A nanobody against the toluene tolerance protein

A lysine stands out on the toluene tolerance protein from Hyphomicrobiales, offering a positive charge beside a patch of aromatic and aliphatic side chains carried on helices. This is the site approached by the nanobody studied here. Nothing is measured in a laboratory: every structure and every outcome is computed.

Target sequence: MRTWFNRSCLPAKAWAGMALAALVALSLVKAPADARPSSGKPADPAVAFMEQVARDLLAGARTQSPILLSNAVKRYGDVNYIGSYSLGTYRAKLSQADRPIYLNGMVRFIGRYAATQVPKYPVVKYELMSPSIQGGSGIMVDSKITLRDGSQYDVRWLLVKVGNTYRVRDAMVYGFWVTPFLKQLFETYIGEQGGDVKALVVVLNR

Starting nanobody: QVQLVESGGGLVQVGGSLRLSCVVSGSVFDFYDVGWYRQAPGKRREMVADIFVFGITDYAGSVKGRFTISRDNAKKTSYLQMNNVKPEDTGVYYCRLESSTDYWGQGTQVTVSS

Folding the sequences together gives this model.
Amino acid sequence: MRTWFNRSCLPAKAWAGMALAALVALSLVKAPADARPSSGKPADPAVAFMEQVARDLLAGARTQSPILLSNAVKRYGDVNYIGSYSLGTYRAKLSQADRPIYLNGMVRFIGRYAATQVPKYPVVKYELMSPSIQGGSGIMVDSKITLRDGSQYDVRWLLVKVGNTYRVRDAMVYGFWVTPFLKQLFETYIGEQGGDVKALVVVLNR
Amino acid sequence: QVQLVESGGGLVQVGGSLRLSCVVSGSVFDFYDVGWYRQAPGKRREMVADIFVFGITDYAGSVKGRFTISRDNAKKTSYLQMNNVKPEDTGVYYCRLESSTDYWGQGTQVTVSS
Repeated sequence: MRTWFNRSCLPAKAWAGMALAALVALSLVKAPADARPSSGKPADPAVAFMEQVARDLLAGARTQSPILLSNAVKRYGDVNYIGSYSLGTYRAKLSQADRPIYLNGMVRFIGRYAATQVPKYPVVKYELMSPSIQGGSGIMVDSKITLRDGSQYDVRWLLVKVGNTYRVRDAMVYGFWVTPFLKQLFETYIGEQGGDVKALVVVLNR
Repeated sequence: QVQLVESGGGLVQVGGSLRLSCVVSGSVFDFYDVGWYRQAPGKRREMVADIFVFGITDYAGSVKGRFTISRDNAKKTSYLQMNNVKPEDTGVYYCRLESSTDYWGQGTQVTVSS
């Protein structure tokens, strides 16, 4: 009776960790083609935003830099939403004083973990699809990512509009959204620590 | 300081089973991928299995379907269940915590006899 929720119920195919790495590792096969914009039409504003995200993620990936990857997450990510969502049932236990420390720690963890994934998923090519897709949860930008070994992955980026720009709220790889995994990781760790949310804040900032 | 200690190695007959354990101390186990590697005499160390932070696994082709990696974050322990072992599975088995600083255990010997 345990087959529904065992660890192998996640696709046991060999794309582990790739969901988080896909947020951060992109290639410049389509380098700044300054003289030849595709089709000559202006990019969708959400797609144009994702071009900026992809450029900064690639810079961090090329150097395997946790700092550059963290900076990209901080600059482009919907950090407040991601951070609050990821605390799940423990959200109310996070003190106001610890909130900025927690959010910074989460960003740094994402950057560090992404950096470790770059050698496992060396991206050589990406393509952003246009136009973006308006949905009930926000704006989606689809992409195709090609690894050095020729493997290809579809990544769907979920964006929300913030003022005159966008933030990345989530990404979907192989039909799985990434932020539920982050929430499960954080809730599990806090539970192991007897419900002590500060223990999570400390570990994320190591 | 992070320390990794493997245990559970020993002598096992061809077709038998063995379970290896890797206990991790002094750091945050939950936030790192865990790998199991093996080294046969005269050969280089090779990856056997990997379990990611989110619980997803990857296996070397030579052990797929026979070996199962798992992790118990509450116990800060990774397990490698070895079933239907073969003579080529003989070697020293190491666990590794993937971080900017490579952390390795000291290894545990597995010997498969006929």

Numbering runs sequentially along each chain and follows no antibody scheme. The lysine, target Lys120, forms salt bridges with binder Asp33, Asp50 and Glu98, while binder Phe31, Val53 and Phe54 lie against the hydrophobic patch. Each trial alters the best design so far, called the reference, and is compared with it.

Trial 1 changes binder phenylalanine 54 to tyrosine in CDR2, where the ring rests on target Leu20, Phe181 and Leu185. Introducing this edit is predicted to lower binding sharply. The variant cannot be placed reliably and is dropped. A likely reason is that burying a hydroxyl among these nonpolar side chains is costly.

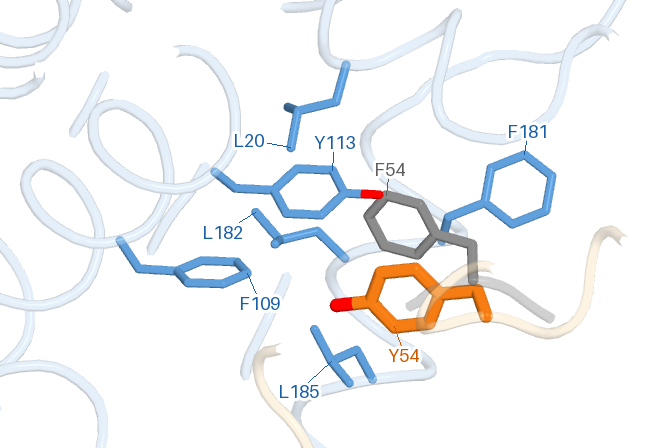
Phenylalanine 54 to tyrosine, overlaid on the earlier pose, with the old side chain gray, the new one orange, and target residues including Leu20, Phe181 and Leu185 blue. Throughout, dashed lines are the polar contacts of just the one model drawn; the discussion ignores those that don't recur across predictions.

Trial 2 changes binder aspartate 33 to alanine in CDR1 and glutamate 98 to isoleucine in CDR3. Both acids pair with target Lys120, and Asp33 also hydrogen-bonds to target Tyr113 and Gln117. These edits, compared with the reference, are predicted to reduce affinity greatly. No dependable complex emerges, and neither edit is kept. Lost charge pairing may be responsible, though this trial cannot apportion the blame.

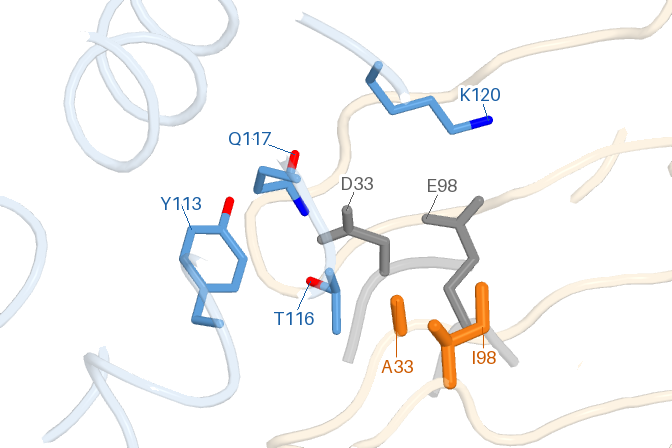
Aspartate 33 to alanine and glutamate 98 to isoleucine, near target Tyr113, Gln117 and Lys120.

Trial 3 changes binder aspartate 30 to tryptophan in CDR1 and phenylalanine 52 to asparagine in CDR2. The aspartate lies against target Tyr189, near the like-charged Glu192, and the phenylalanine touches target Ala16. The modelled interface after these edits is plausibly more stable, and both enter the reference. Trp30 spreads over target Thr188, Tyr189 and Glu192, while Asn52 only grazes target Gly17 and Tyr113. Replacing a repelled charge with a broad ring may outweigh the loss of binder Lys76's salt bridge to Glu192, but neither edit is tested alone.

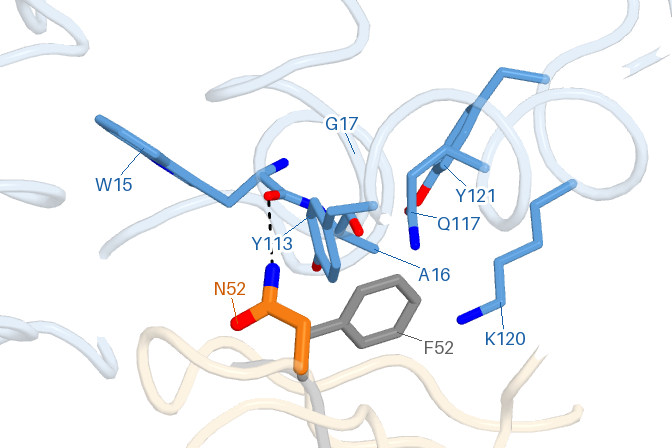
Phenylalanine 52 to asparagine, near target Ala16, Gly17 and Tyr113.

Trial 4 changes binder valine 53 to leucine in CDR2, against target Tyr113 and Leu185. With this edit, the binder is expected to bind about as tightly, so valine stays. Leucine keeps Tyr113 and trades Leu185 for target Phe109, apparently an even exchange of hydrophobic surface.

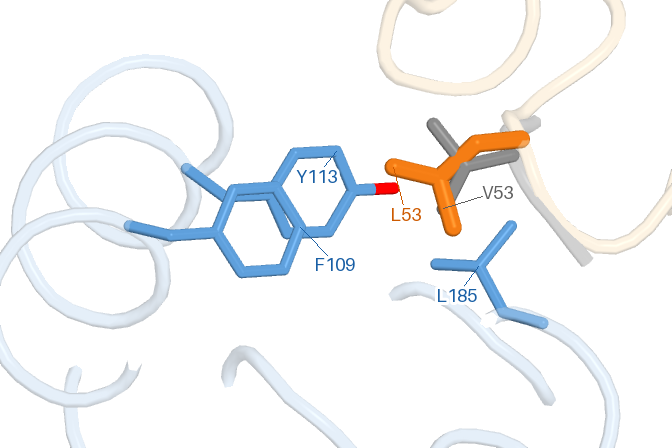
Valine 53 to leucine, beside target Phe109, Tyr113 and Leu185.

Trial 5 changes binder phenylalanine 54 to aspartate, removing the ring from target Phe181 and Leu185. Once this edit is made, the binder is predicted to grip far more loosely than the reference does. No credible arrangement is found, and phenylalanine stays. As with tyrosine, the patch seems to resist a polar group.

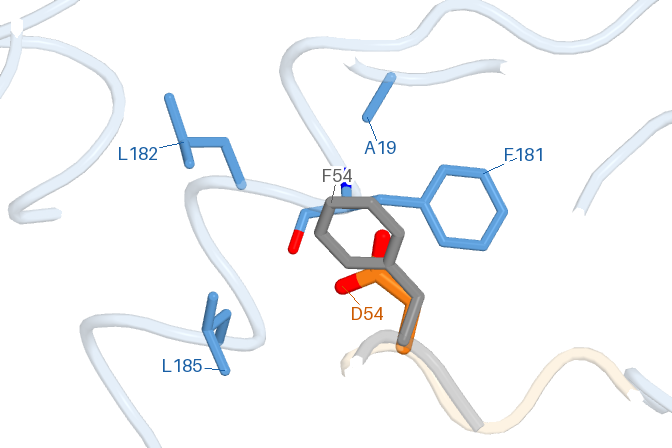
Phenylalanine 54 to aspartate, overlaid on the earlier pose, with target Phe181, Leu182 and Leu185.

Trial 6 changes binder tryptophan 30 to glycine and asparagine 52 to glycine. The tryptophan covers target Thr188, Tyr189 and Glu192, and the asparagine skims target Gly17 and Tyr113. Given these edits, binding is expected to be diminished, and both are discarded. The binder shifts, leaving Gly30 in faint contact with target Leu185 and Gly52 with target Arg2 and Tyr113. The missing ring and more flexible loops could each contribute.

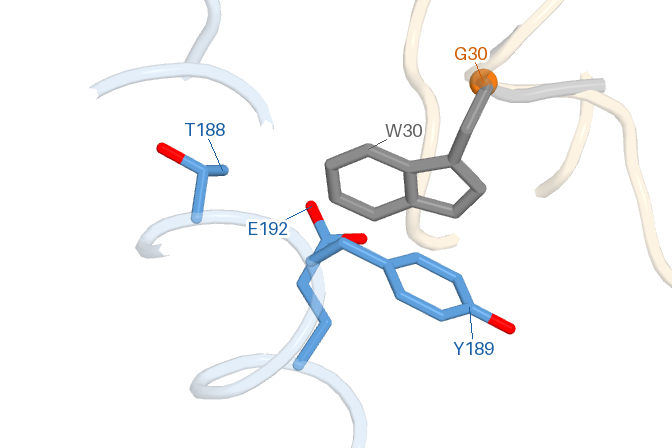
Tryptophan 30 to glycine, beside target Thr188, Tyr189 and Glu192.

Trial 7 changes binder glycine 55 to serine in CDR2 and serine 99 to valine in CDR3. The glycine has no consistent target partner, and Ser99 brushes target Thr116. Introducing the pair is predicted to lower binding, so the reference stands. Contacts at both positions look unchanged, although binder Val28 leaves target Val203. The local contacts do not explain the decline.

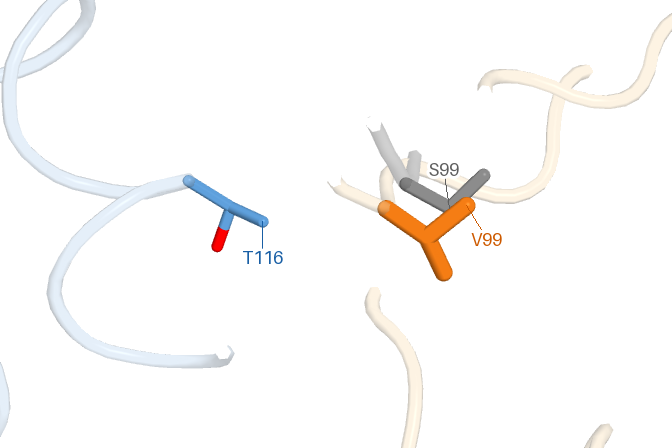
Serine 99 to valine, beside target Thr116.

Trial 8 changes binder aspartate 33 to glutamate, lengthening the acid that engages target Tyr113, Gln117 and Lys120. This edit, compared with the reference, is predicted to reduce affinity severely. The variant has no trustworthy placement and is set aside. Since the charge is the same, the extra methylene probably pushes the carboxylate where it cannot fit.

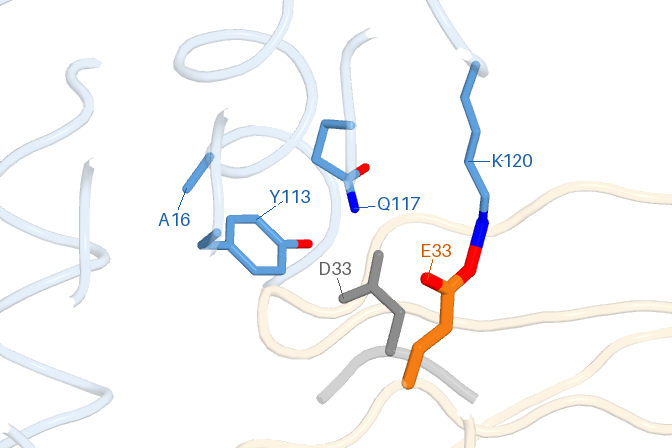
Aspartate 33 to glutamate, among target Tyr113, Gln117 and Lys120.

Trial 9 changes binder isoleucine 56 to valine in CDR2, where it leans on target Trp15. The computed interface after this edit is plausibly as stable as before, and isoleucine remains. Valine meets target Lys13 instead, which suggests a contact with little demand for exact shape.

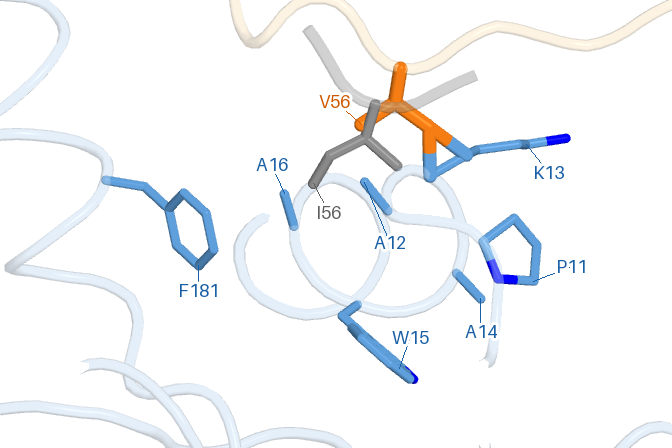
Isoleucine 56 to valine, near target Lys13, Trp15 and Ala16.

Trial 10 changes binder aspartate 33 to alanine alone, removing its hydrogen bonds to target Tyr113 and Gln117 and its salt bridge to Lys120. With this edit, the binder is expected to bind roughly as tightly, and the reference is unchanged. Alanine scarcely reaches Gln117. Binder Ser27 and Phe31 gain contact with target Tyr189 and Leu204 respectively, perhaps compensating, while binder Val28 loses target Val203. The position thus tolerates a smaller side chain better than a longer acid. The loss in trial 2 may come from replacing Glu98 or from removing both acids, although the reference has since changed.

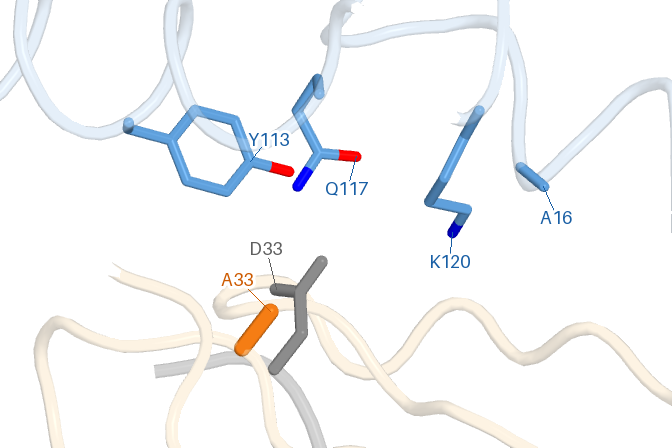
Aspartate 33 to alanine, among target Tyr113, Gln117 and Lys120.

Trial 11 changes binder serine 100 to glutamine in CDR3, where the serine just reaches target Thr116. Once this edit is made, the binder is predicted to grip more tightly than the reference does, and the edit is carried forward. Gln100 settles against target Pro66. Its longer side chain probably spans a gap that serine leaves open.

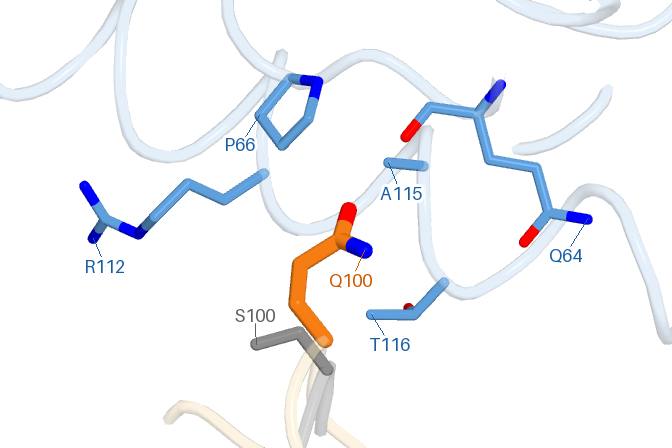
Serine 100 to glutamine, near target Gln64, Pro66 and Thr116.

Trial 12 changes binder isoleucine 56 to leucine, at a position now resting on target Trp15 and Ala16. Given this edit, binding is expected to be essentially unaltered, so it is not adopted. Leucine retains only Ala16, again suggesting that the precise aliphatic shape matters little here.

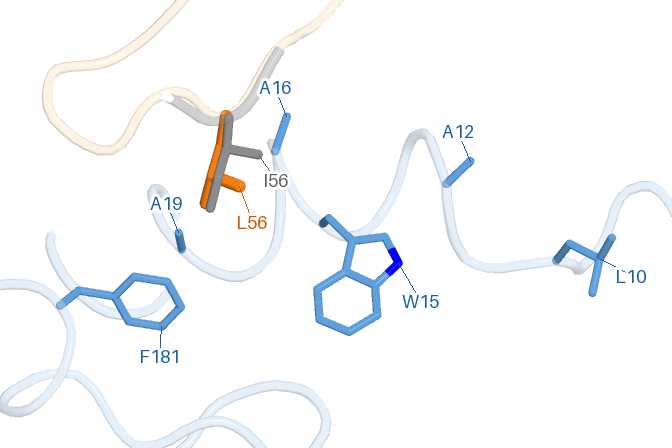
Isoleucine 56 to leucine, near target Ala12, Trp15 and Ala16.

Trial 13 changes binder serine 99 to threonine, adding a methyl group to a residue in light contact with target Thr116. Introducing it is predicted to raise binding, and this design becomes the reference. Thr99 itself still only brushes Thr116. However, binder Tyr32 now hydrogen-bonds to target Arg112 and lies against Thr116, and binder Ser27 meets target Tyr189 as binder Val28 withdraws from Tyr189 and Val203. The benefit may be indirect, with a branched side chain that keeps its hydroxyl helping to position the neighboring CDR1.

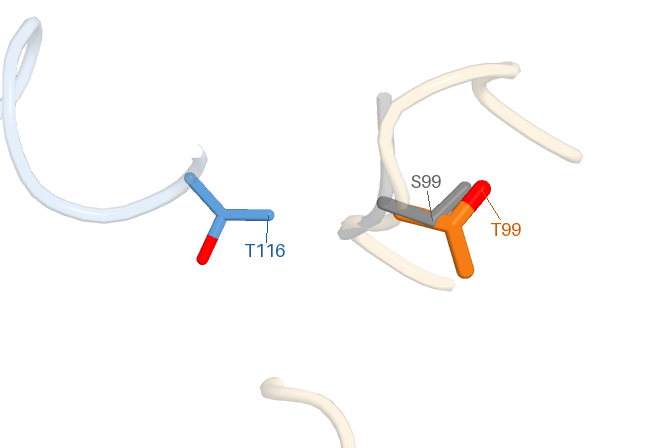
Serine 99 to threonine, beside target Thr116.

Trial 14 changes binder tryptophan 30 to methionine and isoleucine 51 to tryptophan. Trp30 lies across target Thr188, Tyr189 and Glu192, whereas Ile51, in CDR2, makes no lasting target contact. The modelled interface after these edits is plausibly less stable, and neither is retained. Methionine exchanges Glu192 for target Leu185, Trp51 finds no partner, and the recently gained contacts of binder Ser27 and Tyr32 disappear. Either the loss of the broad ring or the new bulk at position 51 could unsettle CDR1.

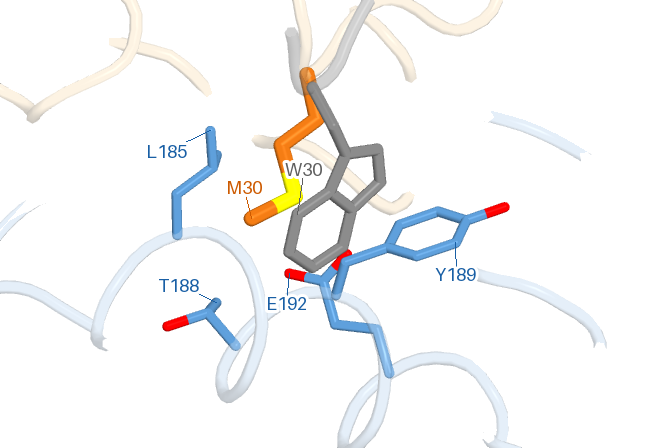
Tryptophan 30 to methionine, beside target Leu185, Thr188, Tyr189 and Glu192.

Trial 15 changes binder serine 27 to asparagine in CDR1, against target Tyr189. With this edit, the binder is expected to bind about as tightly, and serine stays. Asparagine keeps the contact and adds a hydrogen bond to Tyr189, which may merely repay the cost of giving up bonds to water.

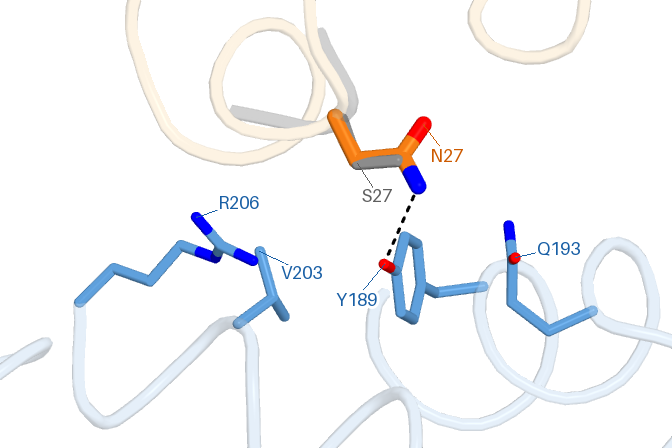
Serine 27 to asparagine, near target Tyr189, Gln193 and Val203.

Trial 16 again changes binder isoleucine 56 to valine, in a reference where it only skims target Ala12, Lys13 and Ala16. Once the edit is made, the binder is predicted to grip about as tightly as the reference, which stands. Valine lies against target Trp15 and Ala16, while binder Val53 loses target Leu185. Contacts in this region appear to rearrange with little net effect.

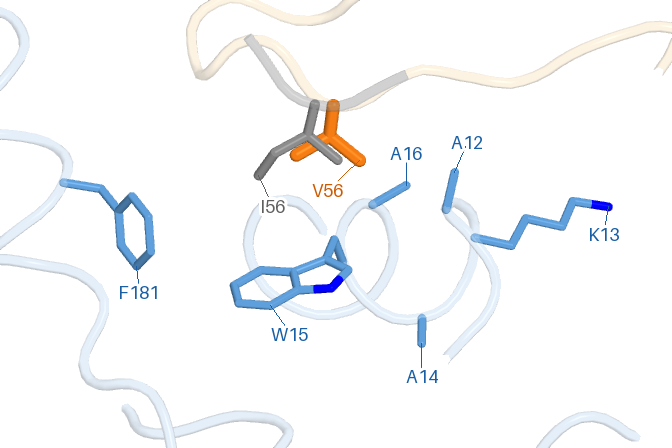
Isoleucine 56 to valine, near target Ala12, Lys13, Trp15 and Ala16.

Trial 17 changes binder phenylalanine 31 to valine in CDR1 and aspartate 50 to glutamine in CDR2. The ring nestles among target Phe109, Leu185, Phe186, Tyr189, Leu200, Val203 and Leu204, and the acid pairs with target Lys120. Given these edits, binding is expected to be greatly diminished, and both are rejected. The binder moves, Val31 holds only Phe109, and Gln50 hardly meets Lys120. An underfilled pocket and a broken salt bridge are both plausible causes, and the trial does not separate them.

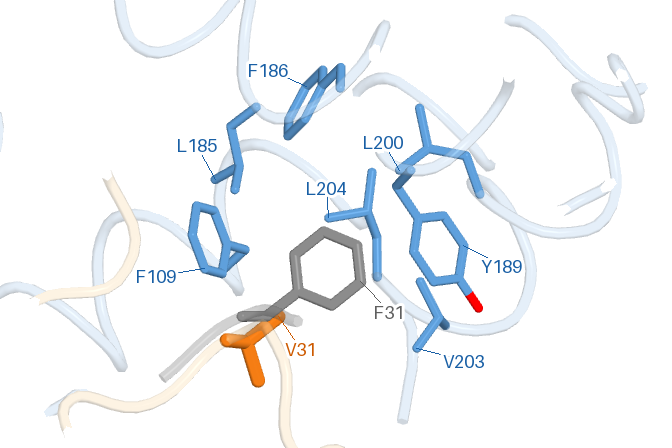
Phenylalanine 31 to valine, among target Phe109, Leu185, Phe186, Tyr189 and Leu200.

Trial 18 changes binder asparagine 52 to aspartate and threonine 99 to valine. The old residues make glancing contact with target Tyr113 and Thr116 respectively. These edits, compared with the reference, are predicted to reduce affinity greatly and are not kept. Asp52 grazes target Trp15 and Tyr113, Val99 still brushes Thr116, and binder Val53 loses target Leu185. Such small changes do not account for the large decline. A poorly solvated charge or a missing hydroxyl might, but neither is isolated.

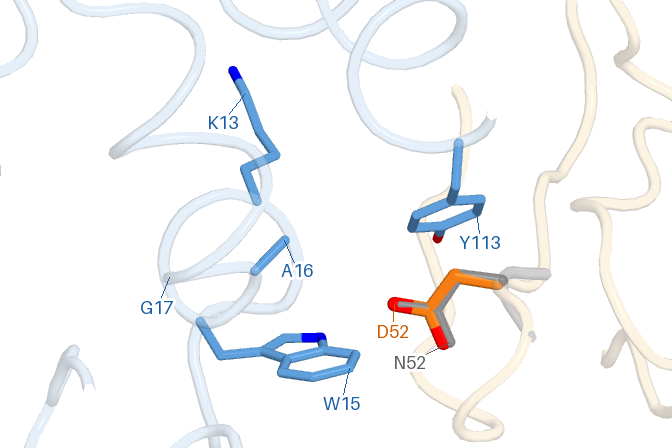
Asparagine 52 to aspartate, near target Trp15, Gly17 and Tyr113.

The best design is that of trial 13, which is predicted to bind far better than the starting nanobody. It carries aspartate 30 to tryptophan, phenylalanine 52 to asparagine, serine 99 to threonine and serine 100 to glutamine.

Final nanobody: QVQLVESGGGLVQVGGSLRLSCVVSGSVFWFYDVGWYRQAPGKRREMVADINVFGITDYAGSVKGRFTISRDNAKKTSYLQMNNVKPEDTGVYYCRLETQTDYWGQGTQVTVSS

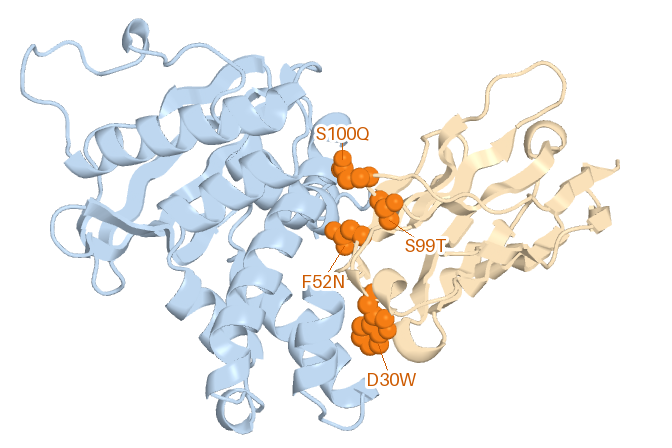
The whole final complex, with the target pale blue, the binder pale orange, and side chains that differ from the start as orange spheres.

The predictions favor a binder that covers the target's hydrophobic helices with aromatic rings: Phe31 in the pocket between target Phe109 and Tyr189, Phe54 on target Phe181 and Leu185, and Trp30 across target Thr188, Tyr189 and Glu192. The evidence is most direct for Phe54, since the others change only in paired edits. Around target Lys120, the favored design keeps binder Asp50 and Glu98, with aspartate or alanine acceptable at position 33. In CDR3, the predictions favor threonine at 99, which accompanies the hydrogen bond from binder Tyr32 to target Arg112, and glutamine at 100, which reaches target Pro66.

Binder positions 53 and 56 accept the similar aliphatic residues tried, and position 27 accepts asparagine, without predicted gain. The predictions weigh against polar groups at 54 and a longer acid at 33. Less certainly, because those edits come in pairs, they also weigh against shrinking 30 or 31, stripping the acids at 50 or 98, and placing aspartate at 52 or valine at 99.